Side-chain swaps in a minibinder against SoxS

A tyrosine in a loop between two helices marks one end of the modelled binding site on SoxS, the superoxide response transcriptional regulator of Enterobacterales. From there the site runs across mostly nonpolar helical faces to a neighbouring pair of arginines. All structures and outcomes described here were computed, so every change in binding is a prediction that no experiment has measured.

Target sequence: MDEHIDQPLNIDVVAKKSGYSKWYLQRMFRTVTHQTLGDYIRQRRLLLAAVELRTTERPIFDIAMDLGYVSQQTFSRVFRRQFDRTPSDYRHRL

Starting binder, 87 residues: SKKLKKAKALIIALAKFFVSIYKRERKLFKSARKYYGKSEDEAEEAMLIALMKALAKELSKDEGFSKKDEKELVKLAKKSVKKFMNQ

This is the structural model for those sequences.
Amino acid sequence: MDEHIDQPLNIDVVAKKSGYSKWYLQRMFRTVTHQTLGDYIRQRRLLLAAVELRTTERPIFDIAMDLGYVSQQTFSRVFRRQFDRTPSDYRHRL
Amino acid sequence: SKKLKKAKALIIALAKFFVSIYKRERKLFKSARKYYGKSEDEAEEAMLIALMKALAKELSKDEGFSKKDEKELVKLAKKSVKKFMNQ
């Protein structure tokens, strides 16, 4: 998926600028934090989504797109896996 | 040294990367939070400094840097987070 509108927040940029491999950066991060970089970013996005759902009336589609999900369907599936509720249910405090 | 110069570049790039994630998140929620401000920025800055210091130490361990060079990298990690948080 191409995310050129906001500067891509991916590790490839760090690898290019530093000359370290993407593999090394992932291993170093995992050693220090005990989680993958992908999991770290995903967790932050889901926590932000949860806050936005409870504090605004923004359409769920817009929240999903702003957080970089390829579709609302993907966002809802990932969100439900972590929070055991759909974004709509979470918004209405179910 | 060439190794140390490369390691410094990584520390700067990583600090920018993590701060950029936070700033995008903050931008997305600014309109929803009337009082989102200084205390949240300070808490995040402190957490990112701690993360970046730990990453600098791991990098130093992996590259076999002296304690002097490790201290330099750790100092750079803190300085870089503070710099990018204030931009």
């Amino acid at each position: 998926m191409d995310e050129h509108i906001d500067q891509p927040l991916n590790i490839d940029v760090v690898a290019k600028k530093s000359g370290y491999s993407k593999w090394y950066l992932q291993r170093m991060f995992r050693t220090v934090t005990h989680q993958t970089l992908g999991d770290y970013i995903r967790q932050r996005r889901l926590l932000l989504a949860a806050v936005e759902l409870r504090t605004t009336e923004r359409p769920i589609f817009d929240i999903a797109m702003d957080l970089g999900y390829v579709s609302q369907q993907t966002f809802s599936r990932v969100f439900r896996r972590q929070f055991d509720r759909t974004p709509s249910d979470y918004r209405h405090r179910l | 040294s060439k190794k140390l110069k490369k390691a410094k570049a990584l520390i700067i790039a990583l600090a920018k990367f993590f701060v950029s994630i936070y700033k995008r998140e903050r931008k997305l929620f600014k309109s929803a939070r009337k009082y989102y401000g200084k205390s949240e920025d300070e808490a995040e800055e402190a957490m990112l400094i701690a993360l970046m210091k730990a990453l600098a130490k791991e990098l130093s361990k992996d590259e076999g840097f002296s304690k002097k060079d490790e201290k330099e990298l750790v100092k750079l990690a803190k300085k870089s987070v503070k710099k990018f948080m204030n931009q």

In the starting model, the binder's first helix ran from that tyrosine, target Y20, past V14 and L37 to the arginines R44 and R45. Its third helix lay against target Y24, M28 and V32. Each round applied several swaps together to the best design so far and was compared with it.

Round 1 introduced R24Q/R33Y/E58Q, and the result was expected to be a stronger binder. Binder R24, in the first helix, had sat close to the like charge of target R45, whereas glutamine hydrogen-bonded to R45 and touched target L9. Y33 gave the second helix a new contact with target L48, and Q58 kept the packing on target M28, T31 and V32. Both relieved repulsion and added nonpolar contact may have helped. All three swaps were carried forward.

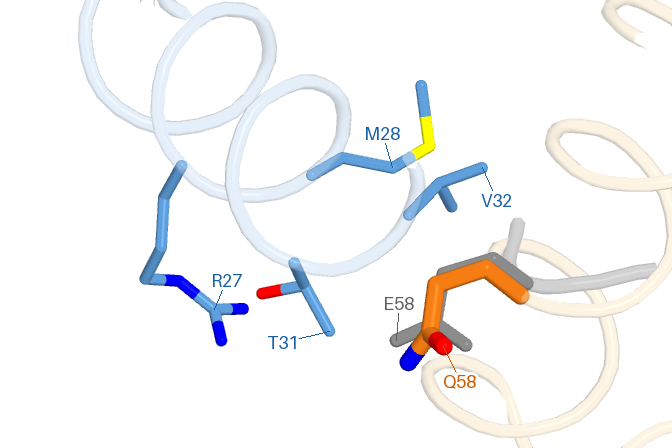
E58Q beside target R27, M28, T31 and V32, with the old side chain gray, the new one orange and target residues blue. Each close-up shows one of several predicted models, with close polar atoms joined by dashes; the text counts only contacts that most of the models share.

In round 2, L10A/A13V/S31E/Y35W was predicted to be tolerated, with no clear gain, and was not kept. In the first helix, A10 retained target Y20 but lost S18 and L25, while V13 reached target K17 as well as V14. In the second, E31 touched target T56 and W35 lost target T55. Gains and losses may have cancelled.

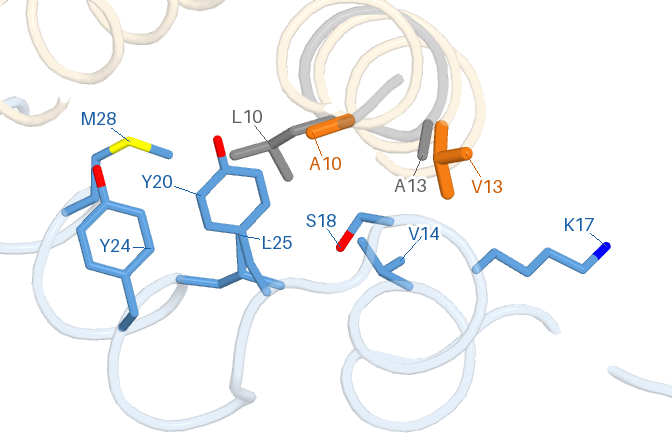
L10A and A13V with target V14, K17, S18, Y20, Y24, L25 and M28.

Round 3 tested L55V/D62V/E63W in the third helix, giving what was expected to be a much weaker binder. Binder D62 had hydrogen-bonded to target Y24 and paired with target R27, and valine could do neither. The shorter V55 held target M28 but lost V32. Since W63 still bonded to target Y20, the losses at positions 55 and 62 offered the more visible explanation.

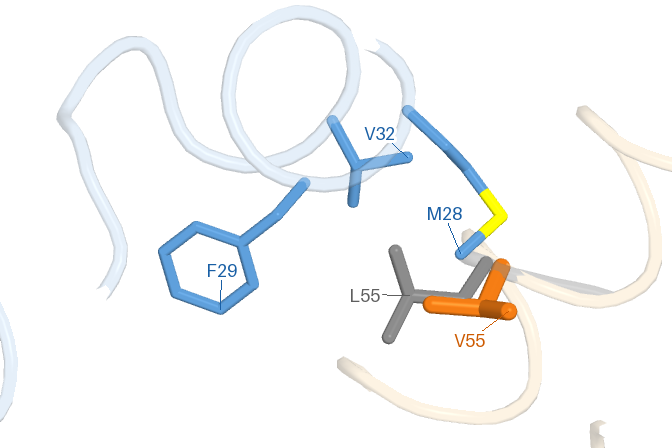
L55V with target M28, F29 and V32.

The swaps of round 4, F29I/L51F/L55M, were predicted to be damaging. Binder F29, in the loop after the first helix, had rested on target L48, E52 and L67; isoleucine made no lasting contact, and binder A32 and Y33 also lost their hold. F51 and M55 widened the third helix's contact around target F29 and V32, apparently without compensating.

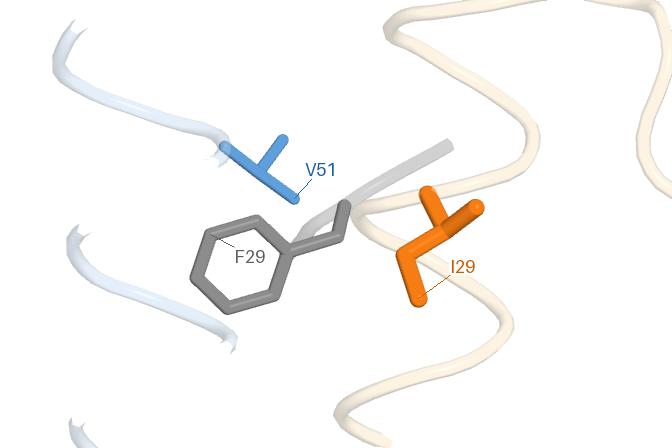
F29I near target V51, with the old binder laid onto the new pose.

With F17Y/E44Y/D62L/E63V, round 5 produced a design expected to be a weaker binder. Binder Y17 kept the phenylalanine's contacts and added target I41. The other swaps removed polar pairings: the salt bridge from binder E44 to target R44, the bonds from D62 to target Y24 and R27, and the hydrogen bond from E63 to target Y20. Packing by the replacements seemed a poor substitute.

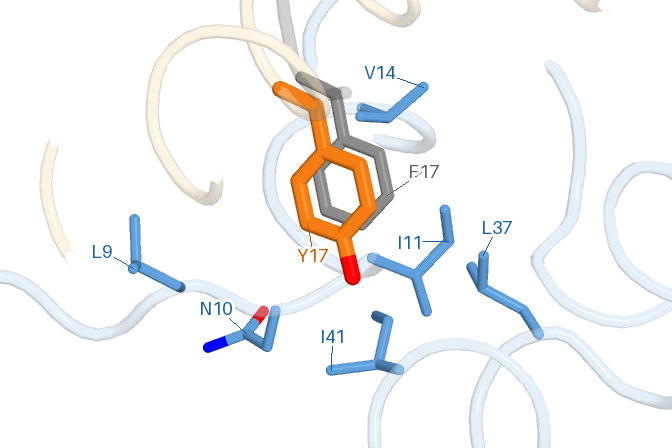
F17Y among target L9, N10, I11, V14, L37 and I41.

Round 6, K3R/A54L/L59P, was predicted to be severely damaging. The complex could not be modelled reliably, so no new contacts could be assigned. Binder K3 and A54 had only grazed the target, but L59 had lain against target Y20 and Y24. Proline lacks a backbone amide hydrogen and may have distorted the third helix there.

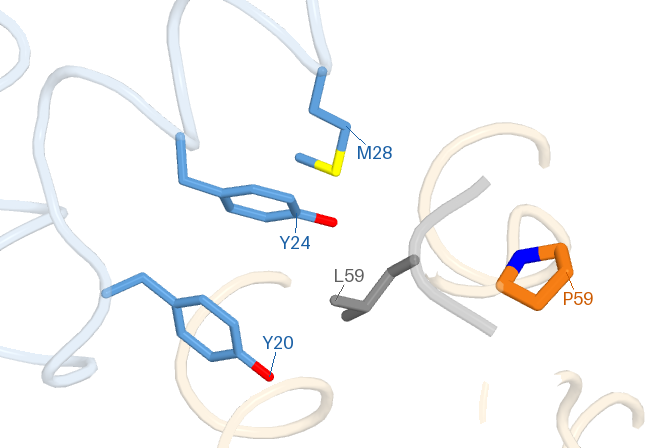
L59P near target Y20, Y24 and M28, with the variant laid onto the earlier design's pose.

Round 7 placed L10Y/L14Y/F17Q in the first helix and was expected to yield a weaker binder. Binder F17 had spanned target L9, N10, I11, V14 and L37. Glutamine bonded to the N10 backbone but kept only L9 as a packing partner. Both tyrosines found new neighbours, yet binder K6 lost its hydrogen bond to target G19, suggesting that their bulk shifted the helix.

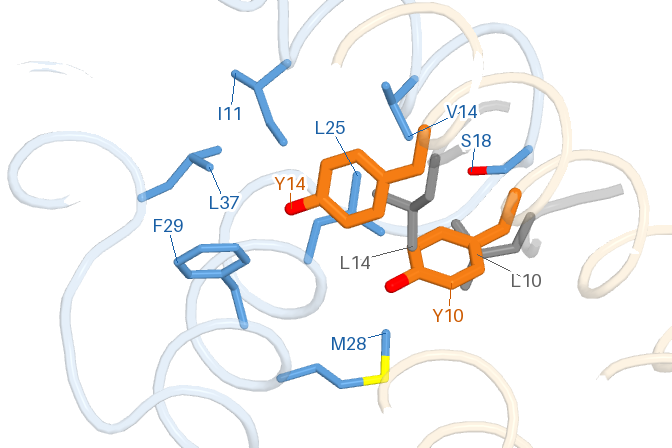
L10Y and L14Y with target I11, V14, S18, L25, M28, F29 and L37.

For K6R/Q24L/L28H/S31L in round 8, the predicted effect was damaging. Binder R6 still touched target Y20 but lacked the lysine's bond to the G19 backbone, and L24 could not hydrogen-bond to target R45. H28 and L31 contributed little contact, while binder A32 and Y33 came away from target V51 and L48. Any of these losses could have mattered.

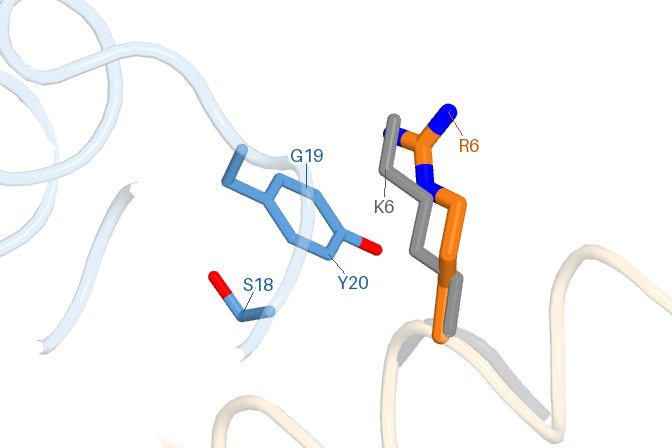
K6R beside target S18, G19 and Y20.

The round 9 variant, L10F/E25I/F29I, was expected to be a weaker binder. Binder F10 spread onto target V14, Y24 and M28. However, I25 gave up the glutamate's salt bridge with target R44, I29 retained only target E52, and binder A32 and Y33 again lost contact. The extra packing at one end apparently did not offset the loosening at the other.

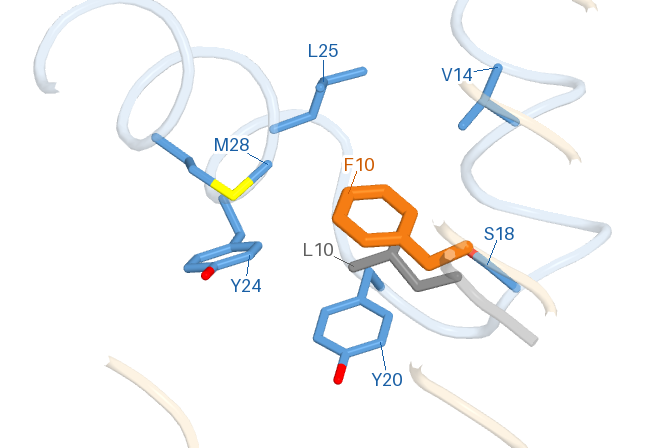
L10F with target V14, S18, Y20, Y24, L25 and M28.

In round 10, L28D/L51A/L59K was predicted to be highly damaging. Binder D28 made no lasting contact, and A51 was too short to reach target F29. K59 hydrogen-bonded to target Y20 and Y24, but binder E63 lost Y20 and D62 no longer packed on Y24. The lysine may have disrupted existing pairings while bringing a charge into a spot that leucine had filled.

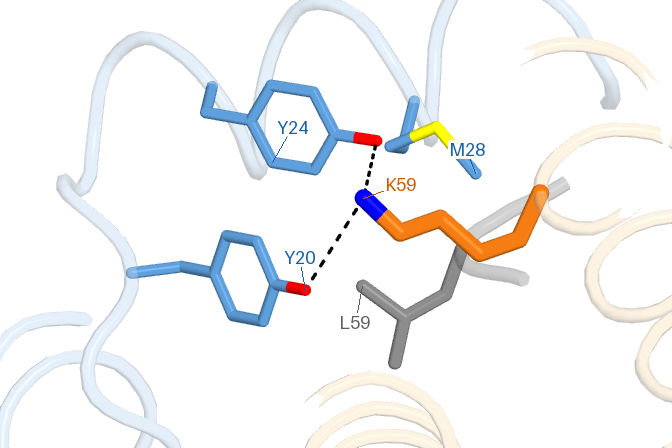
L59K with target Y20, Y24 and M28.

Round 11 made A13S/Y36F/L48K, which was predicted to be tolerated, though not an improvement, and was set aside. Binder S13 touched target V14 as alanine had, and position 36 had no persistent contact before or after. Binder K48, in the third helix, came near the like charge of target R44 without evident net cost, perhaps because a flexible lysine can turn toward solvent.

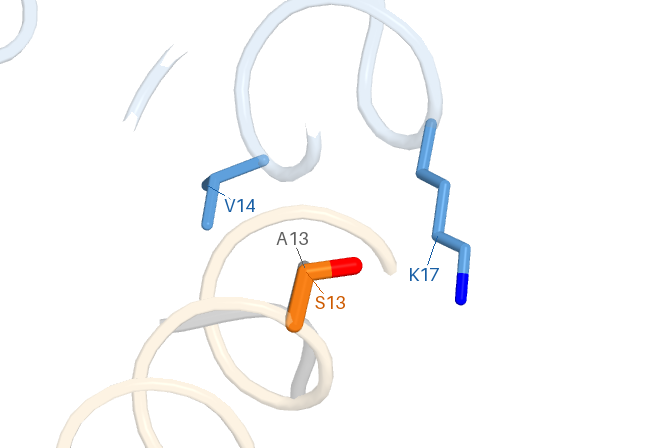
A13S beside target V14 and K17.

From I12E/F17L/S31R/Q58K, round 12 gave a design expected to be a weaker binder. Binder L17 kept target N10 and V14 but lost L9, I11 and L37. Positions 12 and 31 remained marginal to the interface, and K58 packed as glutamine had. Loss of the aromatic ring's reach was the likeliest cause, although it was not isolated.

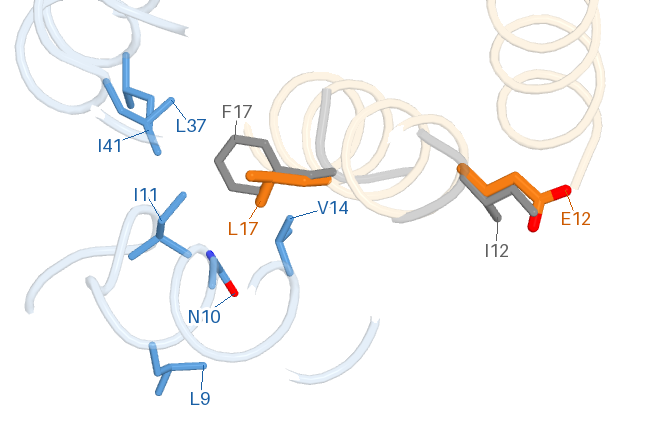
F17L and I12E with target L9, N10, I11, V14, L37 and I41.

Round 13 combined Q24R/E40L/Q58E/L59V and was predicted to be tolerated, leaving the best design so far in place. Binder R24 again faced target R45, while E58 formed a salt bridge with target R27. V59 held target Y20 but lost Y24, and L40 stayed off the interface. Reversing two round 1 swaps at no net cost hinted that the retained Y33 mattered, though the accompanying swaps left this uncertain.

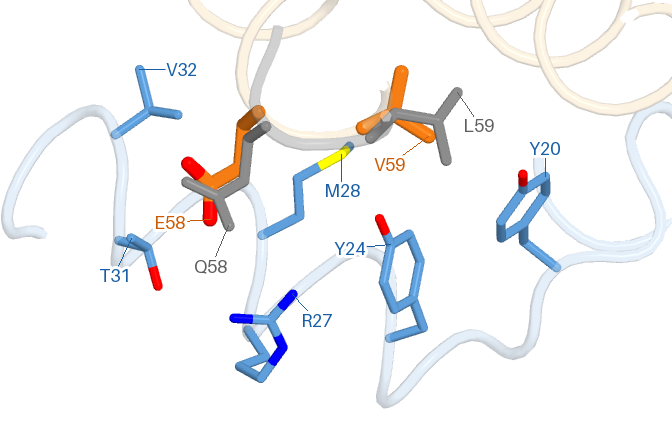
Q58E and L59V with target Y20, Y24, R27, M28, T31 and V32.

F29I/Y35A/E63D, in round 14, was predicted to be neutral and was not adopted. Binder A35 lost target T55, and the shorter D63 still hydrogen-bonded to target Y20. This time both I29 and binder Y33 stayed on target L48. The phenylalanine thus appeared replaceable, perhaps provided that this part of the binder remained seated.

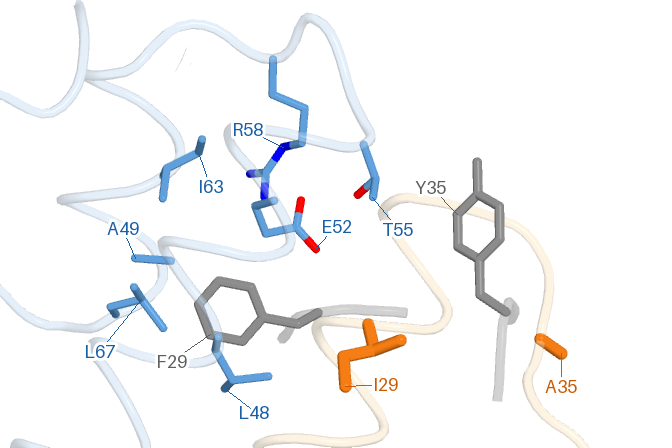
F29I and Y35A with target L48, A49, E52, T55, R58, I63 and L67.

Round 15 introduced Q24E/K30P/S31G/L55M, a set predicted to be advantageous. With P30 and G31 at the start of the second helix, the backbone of G31 hydrogen-bonded to target E52, and that of binder L28 to target R58. Proline often suits a helix's first turn and glycine allows a close approach, so the pair may have reseated this corner. Binder E24 gave up its predecessor's hydrogen bond and only brushed target R45. M55 added target F29, as it had in the unsuccessful round 4. No swap could be credited alone, and all four were carried forward.

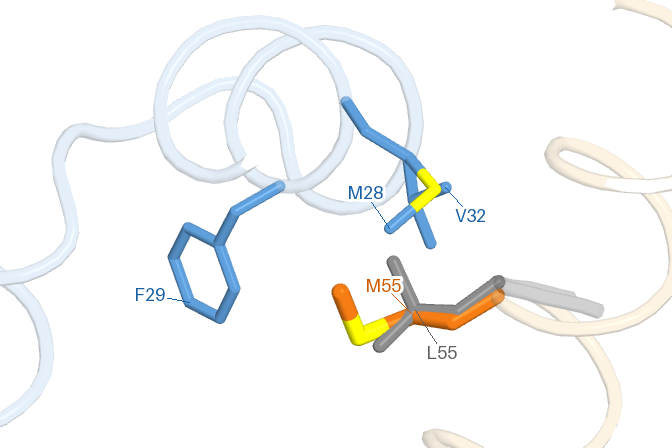
L55M with target M28, F29 and V32.

In round 16, E40A/A50K/L59P was expected to make a far weaker binder. Binder P59 had no lasting contact where leucine had met target Y20 and Y24, and M55 lost target F29. A40 remained off the interface. K50 reached target V32, and binder E24 and E25 formed salt bridges with target R45, but these gains seemed unable to offset a proline within the third helix.

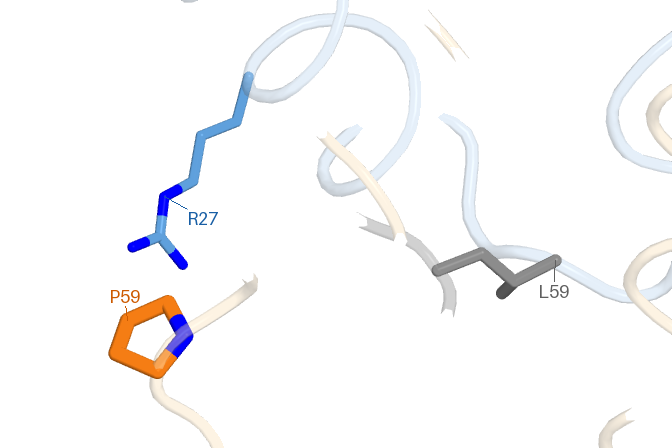
L59P near target R27, with the old binder laid onto the new pose.

The round 17 set, A13G/A54V/L59V/E63L, was predicted to be damaging. Binder G13 scarcely reached target V14, although V54 gained target V32. V59 only grazed the target, and L63 touched Y20 without a hydrogen bond. Valine at 59 had been tolerated in round 13, so the cost may have come from weakening positions 59 and 63 together, or from glycine destabilizing the first helix.

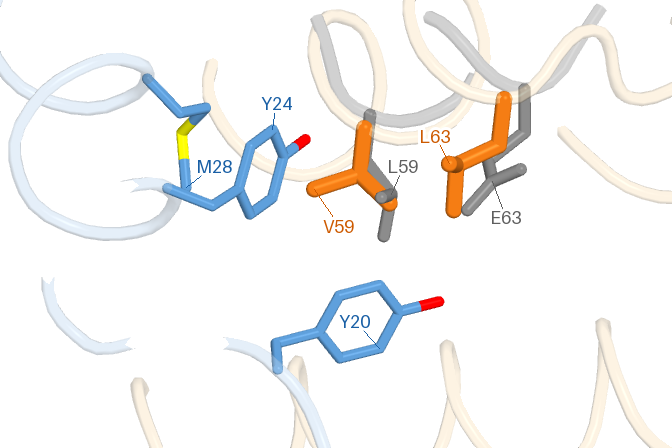
L59V and E63L with target Y20, Y24 and M28.

Round 18 applied L10I/I21A/A32V, and the variant was expected to be a much weaker binder. Binder I10 kept the leucine's contacts and added target V14. A21 lost target I41, probably leaving a gap beneath the first helix. V32 packed on target L48 and V51 but lacked the alanine's backbone hydrogen bond to target E52. Either loss could have contributed.

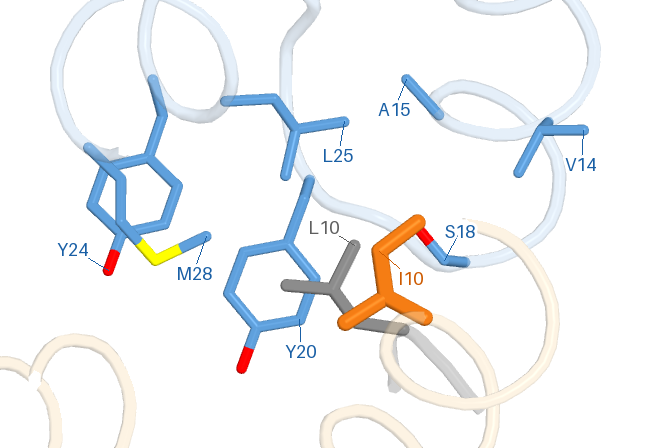
L10I with target V14, A15, S18, Y20, Y24, L25 and M28.

The best design overall came from round 15 and differed from the start by R24E/K30P/S31G/R33Y/L55M/E58Q. Its interface was modelled with confidence, and it was expected to be a stronger binder than the starting design.

Final sequence: SKKLKKAKALIIALAKFFVSIYKEERKLFPGAYKYYGKSEDEAEEAMLIALMKAMAKQLSKDEGFSKKDEKELVKLAKKSVKKFMNQ

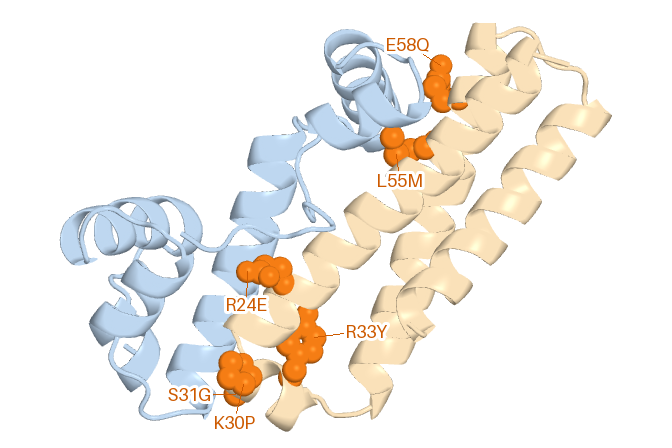
The whole final complex, with the target pale blue, the binder pale orange and side chains that differ from the start as orange spheres.

Although no swap was tested alone, the predictions favored a nonpolar centre with polar pairings around it. On the binder's first helix, they favored phenylalanine at 17 across target L9, I11, V14 and L37, isoleucine at 21 against target I41, and lysine at 6 for the target's G19 backbone. Leucine suited position 10, where alanine was tolerated and aromatic residues appeared only in designs predicted to be weaker. Target R44 was best met by glutamates at binder 25 and 44. Near target L48, V51 and E52, the favored arrangement was P30, G31 and A32 presenting backbone to the target, with Y33 on L48 and binder F29 useful but not indispensable.

On the third helix, the predictions favored leucine at 51 and methionine or leucine at 55 against the patch of target M28, F29 and V32. Target Y20 and Y24 were best served by leucine at binder 59, flanked by acidic hydrogen-bond partners at 62 and 63. The changes to avoid, on this evidence, were proline or lysine at 59, replacing those acids with nonpolar residues, and shortening the side chains at 17, 21, 51 or 55.